# Substitutions in a minibinder against a protein from uncultured bacterium extrachromosomal DNA RGI00528

Target sequence: MKMEFIFDEEKLKQEGYTADACLNVIRKHFAKFNSPTIRETRQGFFEGAENDRGAFGSTTFLPHTKWFLKVIKEWYWYVDEGDGEGEQKEDGLKAFYEVKTGVY

Starting binder sequence: MKKEKFLKMQLDFARYGIEQLTKQIEKLEKELKKAKGKKKEKIEKEIEKKEDIIDILIELLKAAGSFDKKFQEYEDKLGEALFDPKN

The two are predicted to dock like this:
């Protein structure tokens, strides 16, 4: 499983943050959950094994922080569900807003 | 389908997080028996923080069938507990 965070530089400045400071919160969190196979292969791009899905699942609570939605521009996760479709790129923000605002 | 995956990932983490935090607490409790002074106090605070998160995860799992205001309250608590920049 893979995950990508792209922050909005203008919104970061407005909030008094940097992209690296926001990523450090995420990096620190992954370290706390003892997920040694999750690696940041480039800035804001995390790669893990199939058994890291639980640890990556914690990021679904990022939109419930007081800061994440204020500064995030794009958020993708790359998931292979084992359904024969292979790894699929999914829009994390779109998925979150569909859960919170959609009549299902 | 994306919405179902988002919610499934939340619940998958809740089960995983309870398991991992429980293992971490067991390890910290063994260290606590040997600790003194400021190190003991630090370990006690870390255990309490992890226990608080486990309690929220348990309540989240109980509320998962309803997806109501209570579920959202636990989501908000988890976001802050897991990803507060001050922590």

The site on the RGI00528 protein was largely helical, with a nonpolar surface that included Phe33, Phe61, Trp77 and Val99. The 87-residue binder met it mainly through helix 1, helix 3 and the C-terminal loop. All structures and effects described here were computed rather than measured, and may not reflect real binding.

Each step was compared with the best design so far, initially the starting binder. Residues belong to the binder unless assigned to the target.

## p.Phe6Ile + p.Phe13Tyr + p.Glu75Gln

In helix 1, Phe6 lay against target Thr60, Trp75, Trp77, Ala95, Phe96 and Val99, and Phe13 against target Phe33, Gly57, Ser58 and Phe61. Glu75, in helix 3, hydrogen-bonded to target His64. Model output for this combination: impaired binding to the target.

Tyr13 kept its neighbours, but Gln75 lacked the hydrogen bond and Ile6 no longer reached target Thr60, Trp75 or Phe96. Isoleucine probably underfilled this aromatic pocket.

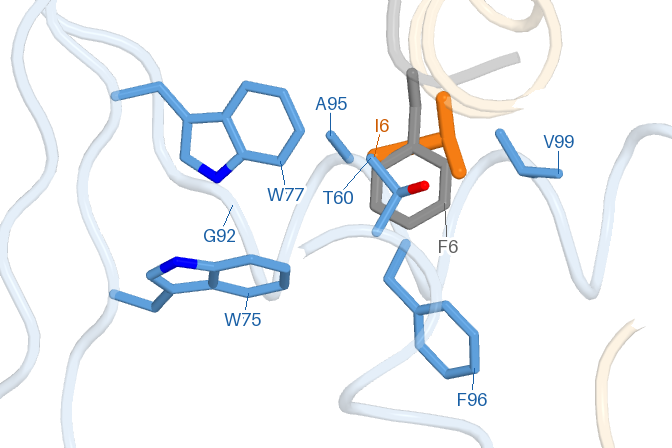
p.Phe6Ile near target Trp75, Trp77 and Phe96, with the old side chain gray, the new one orange and target residues blue. In every panel, a dashed line is a polar contact in that particular model; the text follows the consensus of the predictions, so the two can differ.

## p.Lys5His + p.Gly17Pro

Lys5 formed a salt bridge with target Glu90, while Gly17, also in helix 1, only grazed target Phe33. With both substitutions installed, the binder was predicted to be far inferior.

No reliable bound arrangement emerged. Proline may have disrupted the helix, and mostly neutral histidine would replace lysine's charge poorly.

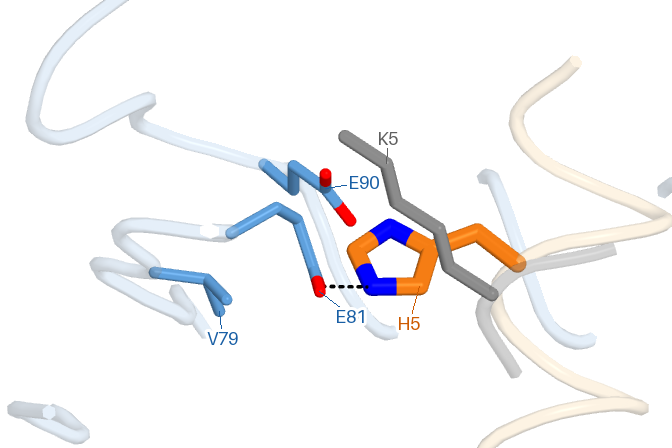
p.Lys5His near target Val79, Glu81 and Glu90.

## p.Lys3Tyr + p.Asp12Glu + p.Phe83Thr

Lys3 rested on target Val99 and Tyr104, and Asp12 hardly reached target Arg53. The loop residue Phe83 nestled among target Val25, His29, Ser58, Thr59, Leu62 and Thr65. The call for this set: predicted binding was down.

Glu12 gained a salt bridge to target Arg53, but Tyr3 lost target Tyr104 and Thr83 packed only on target Val25. Losing the ring's nonpolar surface plausibly outweighed the new charge pair.

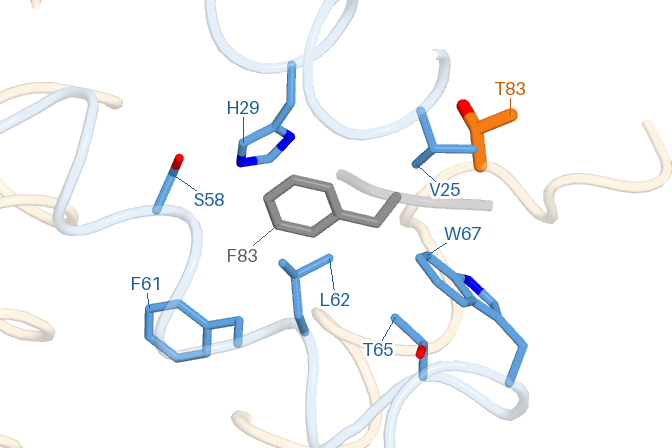
p.Phe83Thr near target Val25, His29, Leu62 and Thr65.

## p.Gln10Asn + p.Asp12Tyr + p.Asn87Gln

Gln10 lay on target Thr60 and Phe61. Asp12 skirted target Arg53, and the terminal Asn87 brushed target Lys28 and Lys32. Model output for these substitutions: severely impaired binding.

Asn10 hydrogen-bonded to target Thr60, Tyr12 met target Arg53 and Gly54, and Gln87 made a backbone hydrogen bond with target Lys28. Although Phe6 lost target Trp77, the contacts did not explain so large a decline.

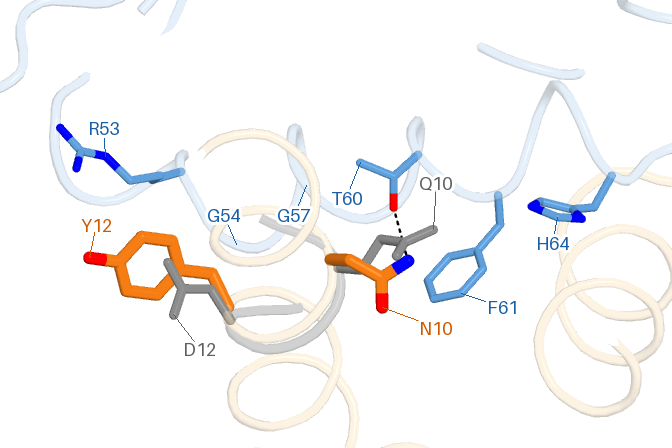
p.Gln10Asn + p.Asp12Tyr near target Arg53, Gly54, Thr60 and Phe61.

## p.Lys3Leu + p.Phe6Leu + p.Phe83Arg

Lys3 touched target Val99 and Tyr104, Phe6 occupied the pocket by target Trp75, and Phe83 sat between target Val25 and Leu62. With these substitutions installed, the binder was expected to prove far inferior.

The complex could not be modelled with confidence. Removing both rings, and putting a charge into a largely nonpolar hollow, probably weakened both ends of the interface.

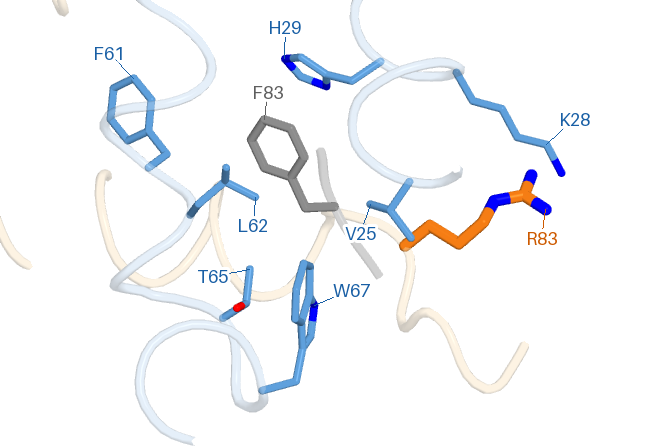
p.Phe83Arg near target Val25, His29, Phe61 and Leu62.

## p.Met9Phe + p.Glu75Gln + p.Asp84Asn

Met9, in helix 1, contacted target Met1, Gly57, Thr60 and Trp77. Glu75 hydrogen-bonded to target His64, and the loop residue Asp84 had no lasting partner. The call for this combination: predicted binding was up, and all three substitutions were carried forward.

Phe9 gave up target Thr60 but added target Arg53 and Val79, while the binder's Met1 settled against target Trp77 and Glu90. Gln75 again lacked the hydrogen bond, and Asn84 grazed target Val25. The broad ring at position 9 may have covered this patch better, although its effect was not isolated.

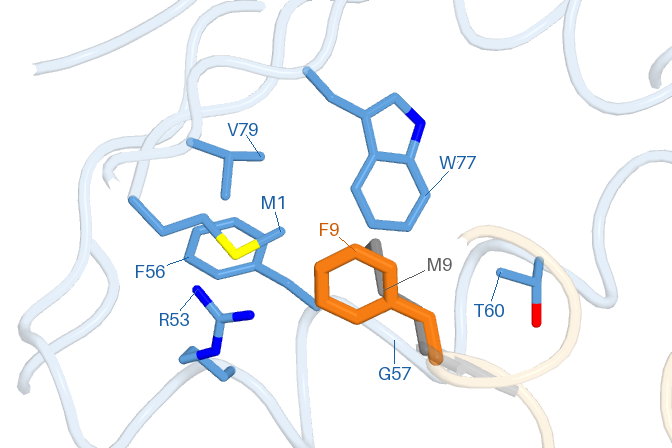
p.Met9Phe near target Met1, Arg53, Trp77 and Val79.

## p.Phe6Ile + p.Phe67Ile + p.Lys86Asn

Phe6 lay against target Thr60, Trp75, Ala95, Phe96 and Val99. The loop residues Phe67 and Lys86 made no steady target contact. Model output for this set: severely impaired binding.

Ile6 retained only target Thr60 and Val99, again suggesting an underfilled pocket. Ile67 and Asn86 stayed off the interface, so any effect of theirs was probably indirect.

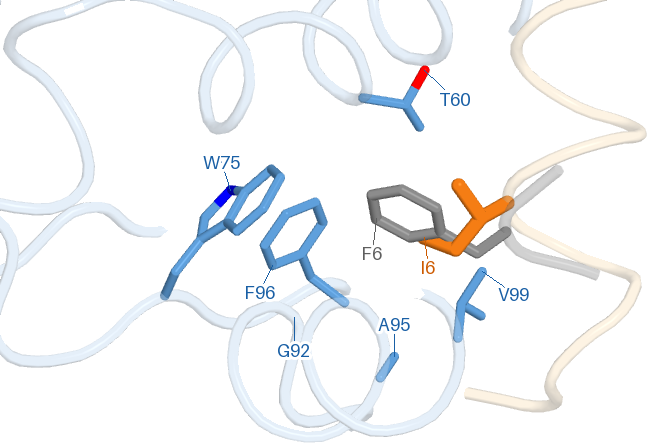
p.Phe6Ile near target Thr60, Trp75, Phe96 and Val99.

## p.Phe13Tyr + p.Leu61Lys + p.Asp68Gly

Phe13 contacted target Phe33, Gly57, Ser58 and Phe61. Neither Leu61, in helix 2, nor Asp68, in the following loop, engaged the target. With these substitutions installed, the binder was predicted to be inferior.

Tyr13 kept the same partners and the other positions gained none, but Leu82 lost target Phe33 and Phe61. Lysine at position 61 may have disturbed the binder's own packing.

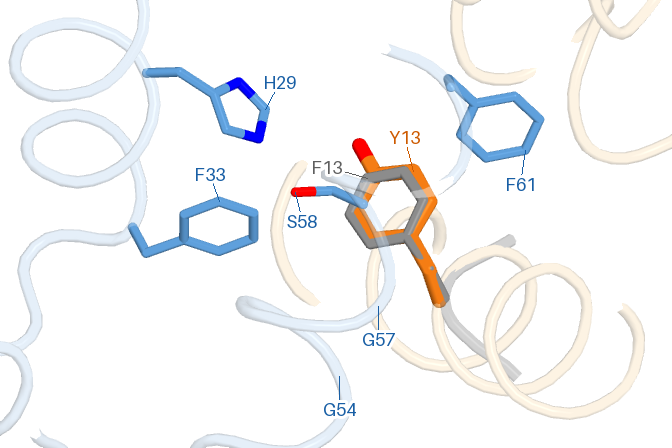
p.Phe13Tyr near target Phe33, Gly57, Ser58 and Phe61.

## p.Phe6Ile + p.Gln10Ala

Phe6 filled its aromatic pocket, while Gln10 now hydrogen-bonded to target Thr60 and lay on target Phe61. The call for this pair: predicted binding was down.

Ile6 touched only target Ala95 and Val99, and Ala10 only target Phe61. The loss of Phe6, shared with earlier setbacks, seemed the likelier cause.

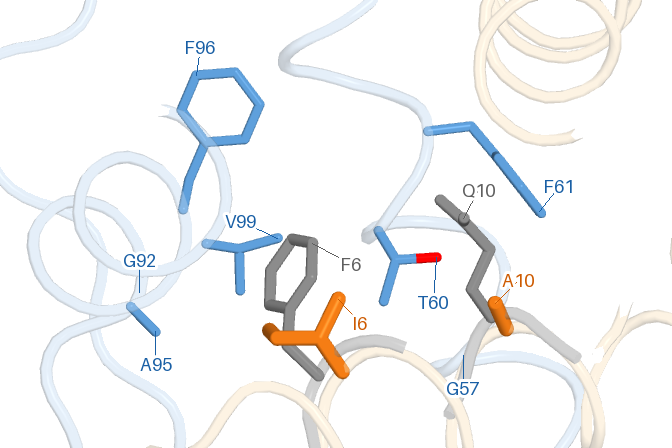
p.Phe6Ile + p.Gln10Ala near target Thr60, Phe61, Ala95 and Val99.

## p.Phe13Tyr + p.Phe67Ile

Phe13 spanned target Phe33, Gly57, Ser58 and Phe61, whereas Phe67 had no stable target partner. Model output for the pair: severely impaired binding.

Tyr13 exchanged target Phe33 for target Gly54, and Ile67 remained uninvolved. Both designs containing p.Phe67Ile fell sharply, suggesting that Phe67 supported the binder's fold.

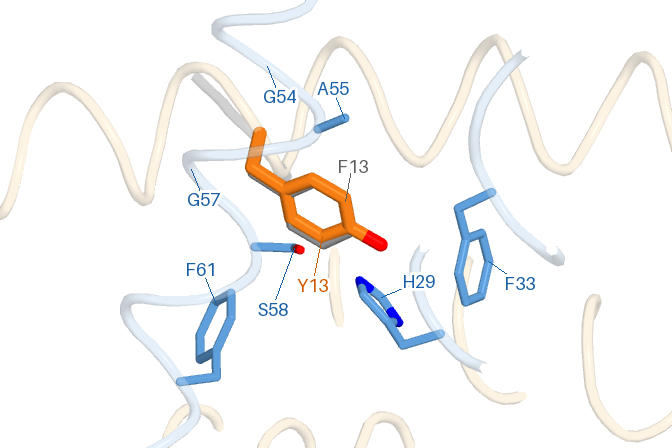
p.Phe13Tyr near target Phe33, Gly54, Gly57 and Phe61.

## p.Phe6Leu + p.Leu82Phe

Phe6 sat beside target Trp75 and Phe96. Leu82, in helix 3, rested on target His29, Phe33 and Phe61. With both substitutions installed, the binder was expected to prove inferior.

Phe82 found no additional partners, and Leu6 kept only target Thr60. Like isoleucine, leucine apparently could not stand in for the flat ring.

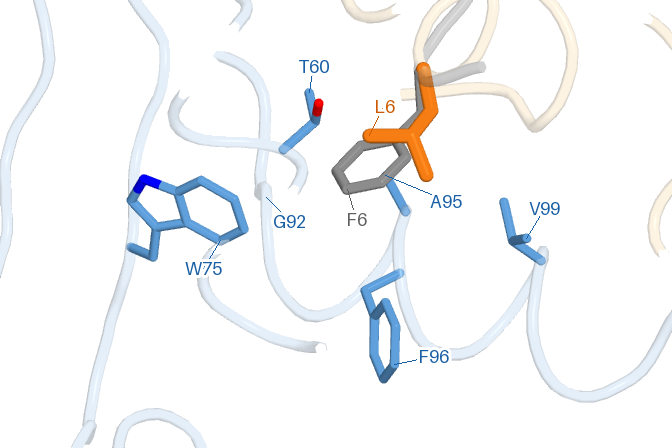
p.Phe6Leu near target Thr60, Trp75, Phe96 and Val99.

## p.Phe13Tyr + p.Lys50Arg

Phe13 lay between target Phe33 and Phe61, and Lys50, in helix 2, made no persistent contact. The call for this pair: predicted binding was up, and the pair joined the best design so far.

Tyr13 again shifted from target Phe33 to target Gly54. Arg50 hydrogen-bonded to the backbone of target Lys32 and joined Ile53 in covering target Phe33, while Glu46 formed a salt bridge with target Lys32. Since Tyr13 had also appeared in poorer designs, arginine's reach and hydrogen-bonding capacity were the likelier source of the gain.

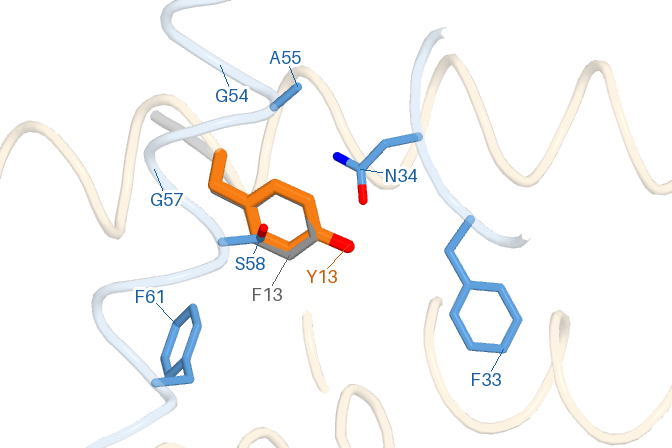
p.Phe13Tyr near target Gly54, Gly57, Ser58 and Phe61.

## p.Gln72Trp + p.Gln75Leu + p.Gly79Thr

In helix 3, Gln72 had no steady partner, Gln75 lay on target Phe61 and His64, and Gly79 skimmed those residues and target Thr65. Model output for this set: severely impaired binding.

Trp72 reached target His64, Leu75 kept its neighbours, and Thr79 packed on target Phe61, His64 and Thr65, hydrogen-bonding to the backbone of the first. However, Gln10 lost its hydrogen bonds to target Thr60. Added bulk may have wedged the surfaces apart.

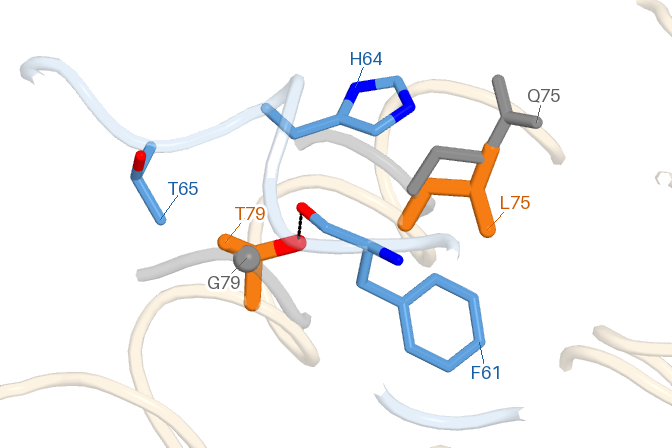
p.Gln75Leu + p.Gly79Thr near target Phe61, His64 and Thr65.

## p.Gln24Ile + p.Gly79Gln

Gln24, in helix 1, hydrogen-bonded to the backbone of target Lys32, and Gly79 lightly touched target Phe61, His64 and Thr65. With this pair installed, the binder was predicted to be far inferior.

The nonpolar Ile24 could not make that bond, Arg50 lost target Phe33, and Glu46 lost its salt bridge. Gln79 pressed against the residues glycine had skimmed, again suggesting little room for a side chain.

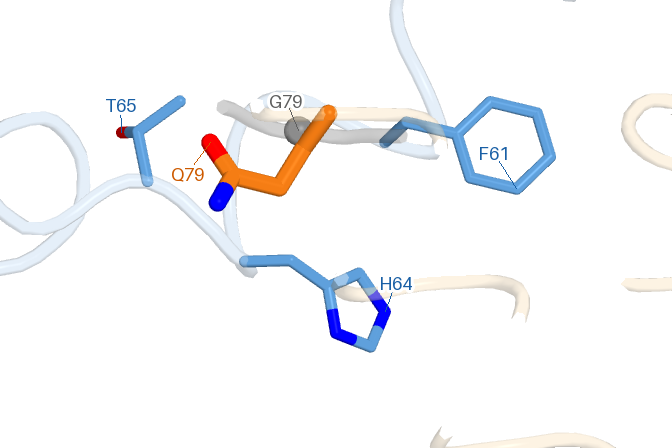
p.Gly79Gln near target Phe61, His64 and Thr65.

## p.Lys2Phe + p.Ala81Glu + p.Leu82Phe

Lys2, near the N-terminus, grazed target Glu98, and Ala81 grazed target Phe33. Leu82 lay on target His29 and Phe61, with a backbone hydrogen bond to the former. The call for this set: predicted binding was sharply down.

Phe2 took over target Trp77, Glu90 and Ala95 from the binder's Met1. Glu81 found no partner, and Phe82 gained target Phe33 but lost the hydrogen bond. The new rings seemingly traded existing interactions away, though that did not clearly explain the size of the drop.

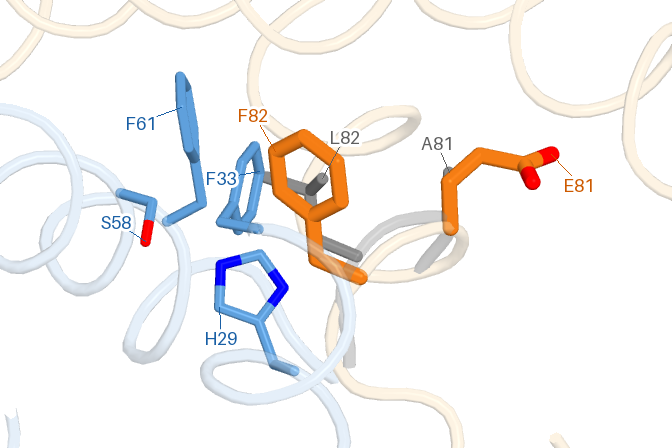
p.Ala81Glu + p.Leu82Phe near target His29, Phe33 and Phe61.

## p.Phe9Thr + p.Lys49Arg

Phe9 covered target Met1, Arg53, Gly57, Trp77 and Val79. Lys49, in helix 2, sat near the like-charged target Lys32. Model output for this pair: severely impaired binding.

Thr9 reached only target Gly57, Thr60 and Trp77, and Arg49 preserved the charge conflict. Small, polar threonine probably covered the patch less well than phenylalanine.

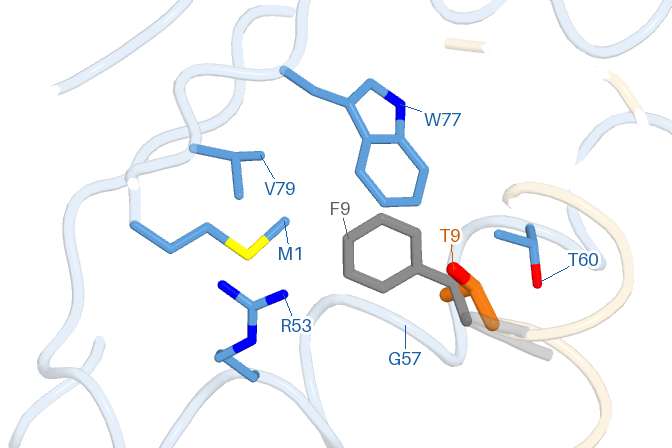
p.Phe9Thr near target Met1, Arg53, Trp77 and Val79.

## p.Lys8Gln + p.Gln10Ala + p.Asp68Gly

Lys8, in helix 1, lay near the positively charged target Arg53. Gln10 hydrogen-bonded to target Thr60, and Asp68 was off the interface. With these substitutions installed, the binder was predicted to be superior, and all three were retained.

Gln8 and Gly68 had no steady partners, Ala10 touched only target Phe61, and Tyr16 gained a hydrogen bond to the backbone of target Asn34. Relief of charge repulsion may have helped, as may alanine's preference for helices. The Gln10 hydrogen bonds appeared dispensable.

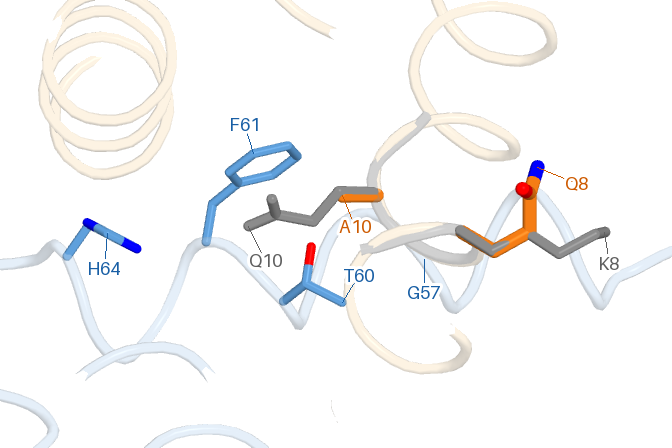
p.Lys8Gln + p.Gln10Ala near target Gly57, Thr60 and Phe61.

## p.Met1Leu + p.Lys49Met + p.Leu82Ile

The binder's Met1 rested on target Trp77, Glu90 and Ala95, and Lys49 brushed target Phe33. Leu82 met target His29 through packing and a backbone hydrogen bond. The call for this set: predicted binding was down.

Leu1 kept methionine's contacts and Met49 only grazed target Lys32. Ile82 lost the hydrogen bond, and Lys5 lost its salt bridge to target Glu90. Either loss could have contributed, and β-branched isoleucine may have suited the helix less well.

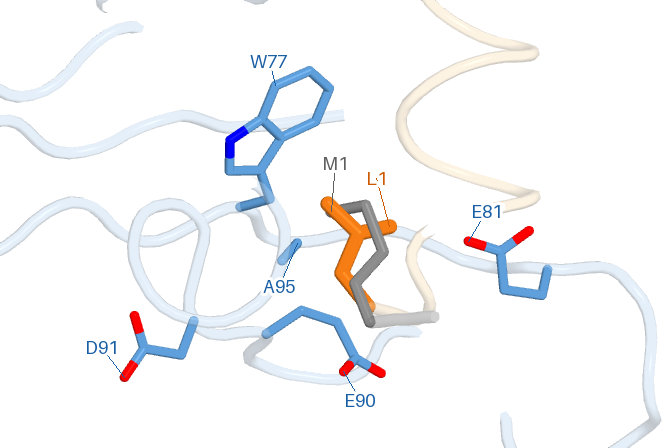
p.Met1Leu near target Trp77, Glu90 and Ala95.

## The resulting design and the target's preferences

The best design overall carried p.Lys8Gln + p.Met9Phe + p.Gln10Ala + p.Phe13Tyr + p.Lys50Arg + p.Asp68Gly + p.Glu75Gln + p.Asp84Asn. It was predicted to bind far better than the starting binder, with a confidently modelled interface.

Final binder sequence: MKKEKFLQFALDYARYGIEQLTKQIEKLEKELKKAKGKKKEKIEKEIEKREDIIDILIELLKAAGSFGKKFQEYQDKLGEALFNPKN

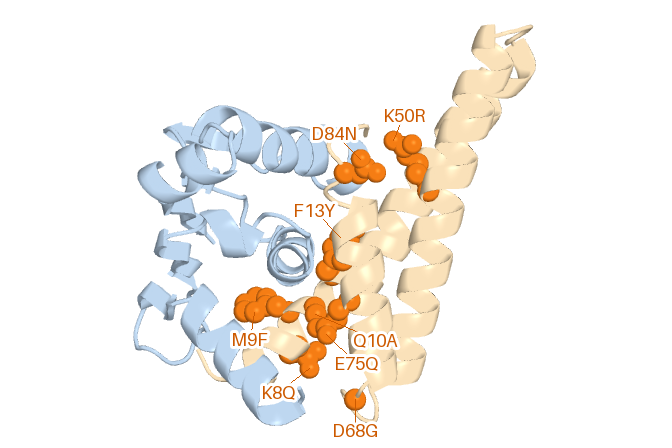
The whole final complex, with the target pale blue, the binder pale orange and side chains that differ from the start as orange spheres.

Substitutions were always made in groups, so individual roles remained inferences. The predictions favored aromatic anchors: Phe6 by target Trp75 and Phe96, Phe9 over target Trp77 and Val79, Tyr13 or Phe13 against target Gly57 and Phe61, and Phe83 between target Val25 and Leu62. Around these, they favored hydrogen-bond donors at positions 16, 24 and 50 for the backbone of target Lys32 and Asn34, a positive Lys5 beside target Glu81 and Glu90, and Leu82 against target His29. Neutral Gln8 and small Ala10 also suited the site.

The predictions argued against shrinking the anchors, adding a side chain at Gly79, placing proline in helix 1, or replacing Phe67 despite its lack of steady target contact. Positive charge near target Arg53 also appeared best avoided.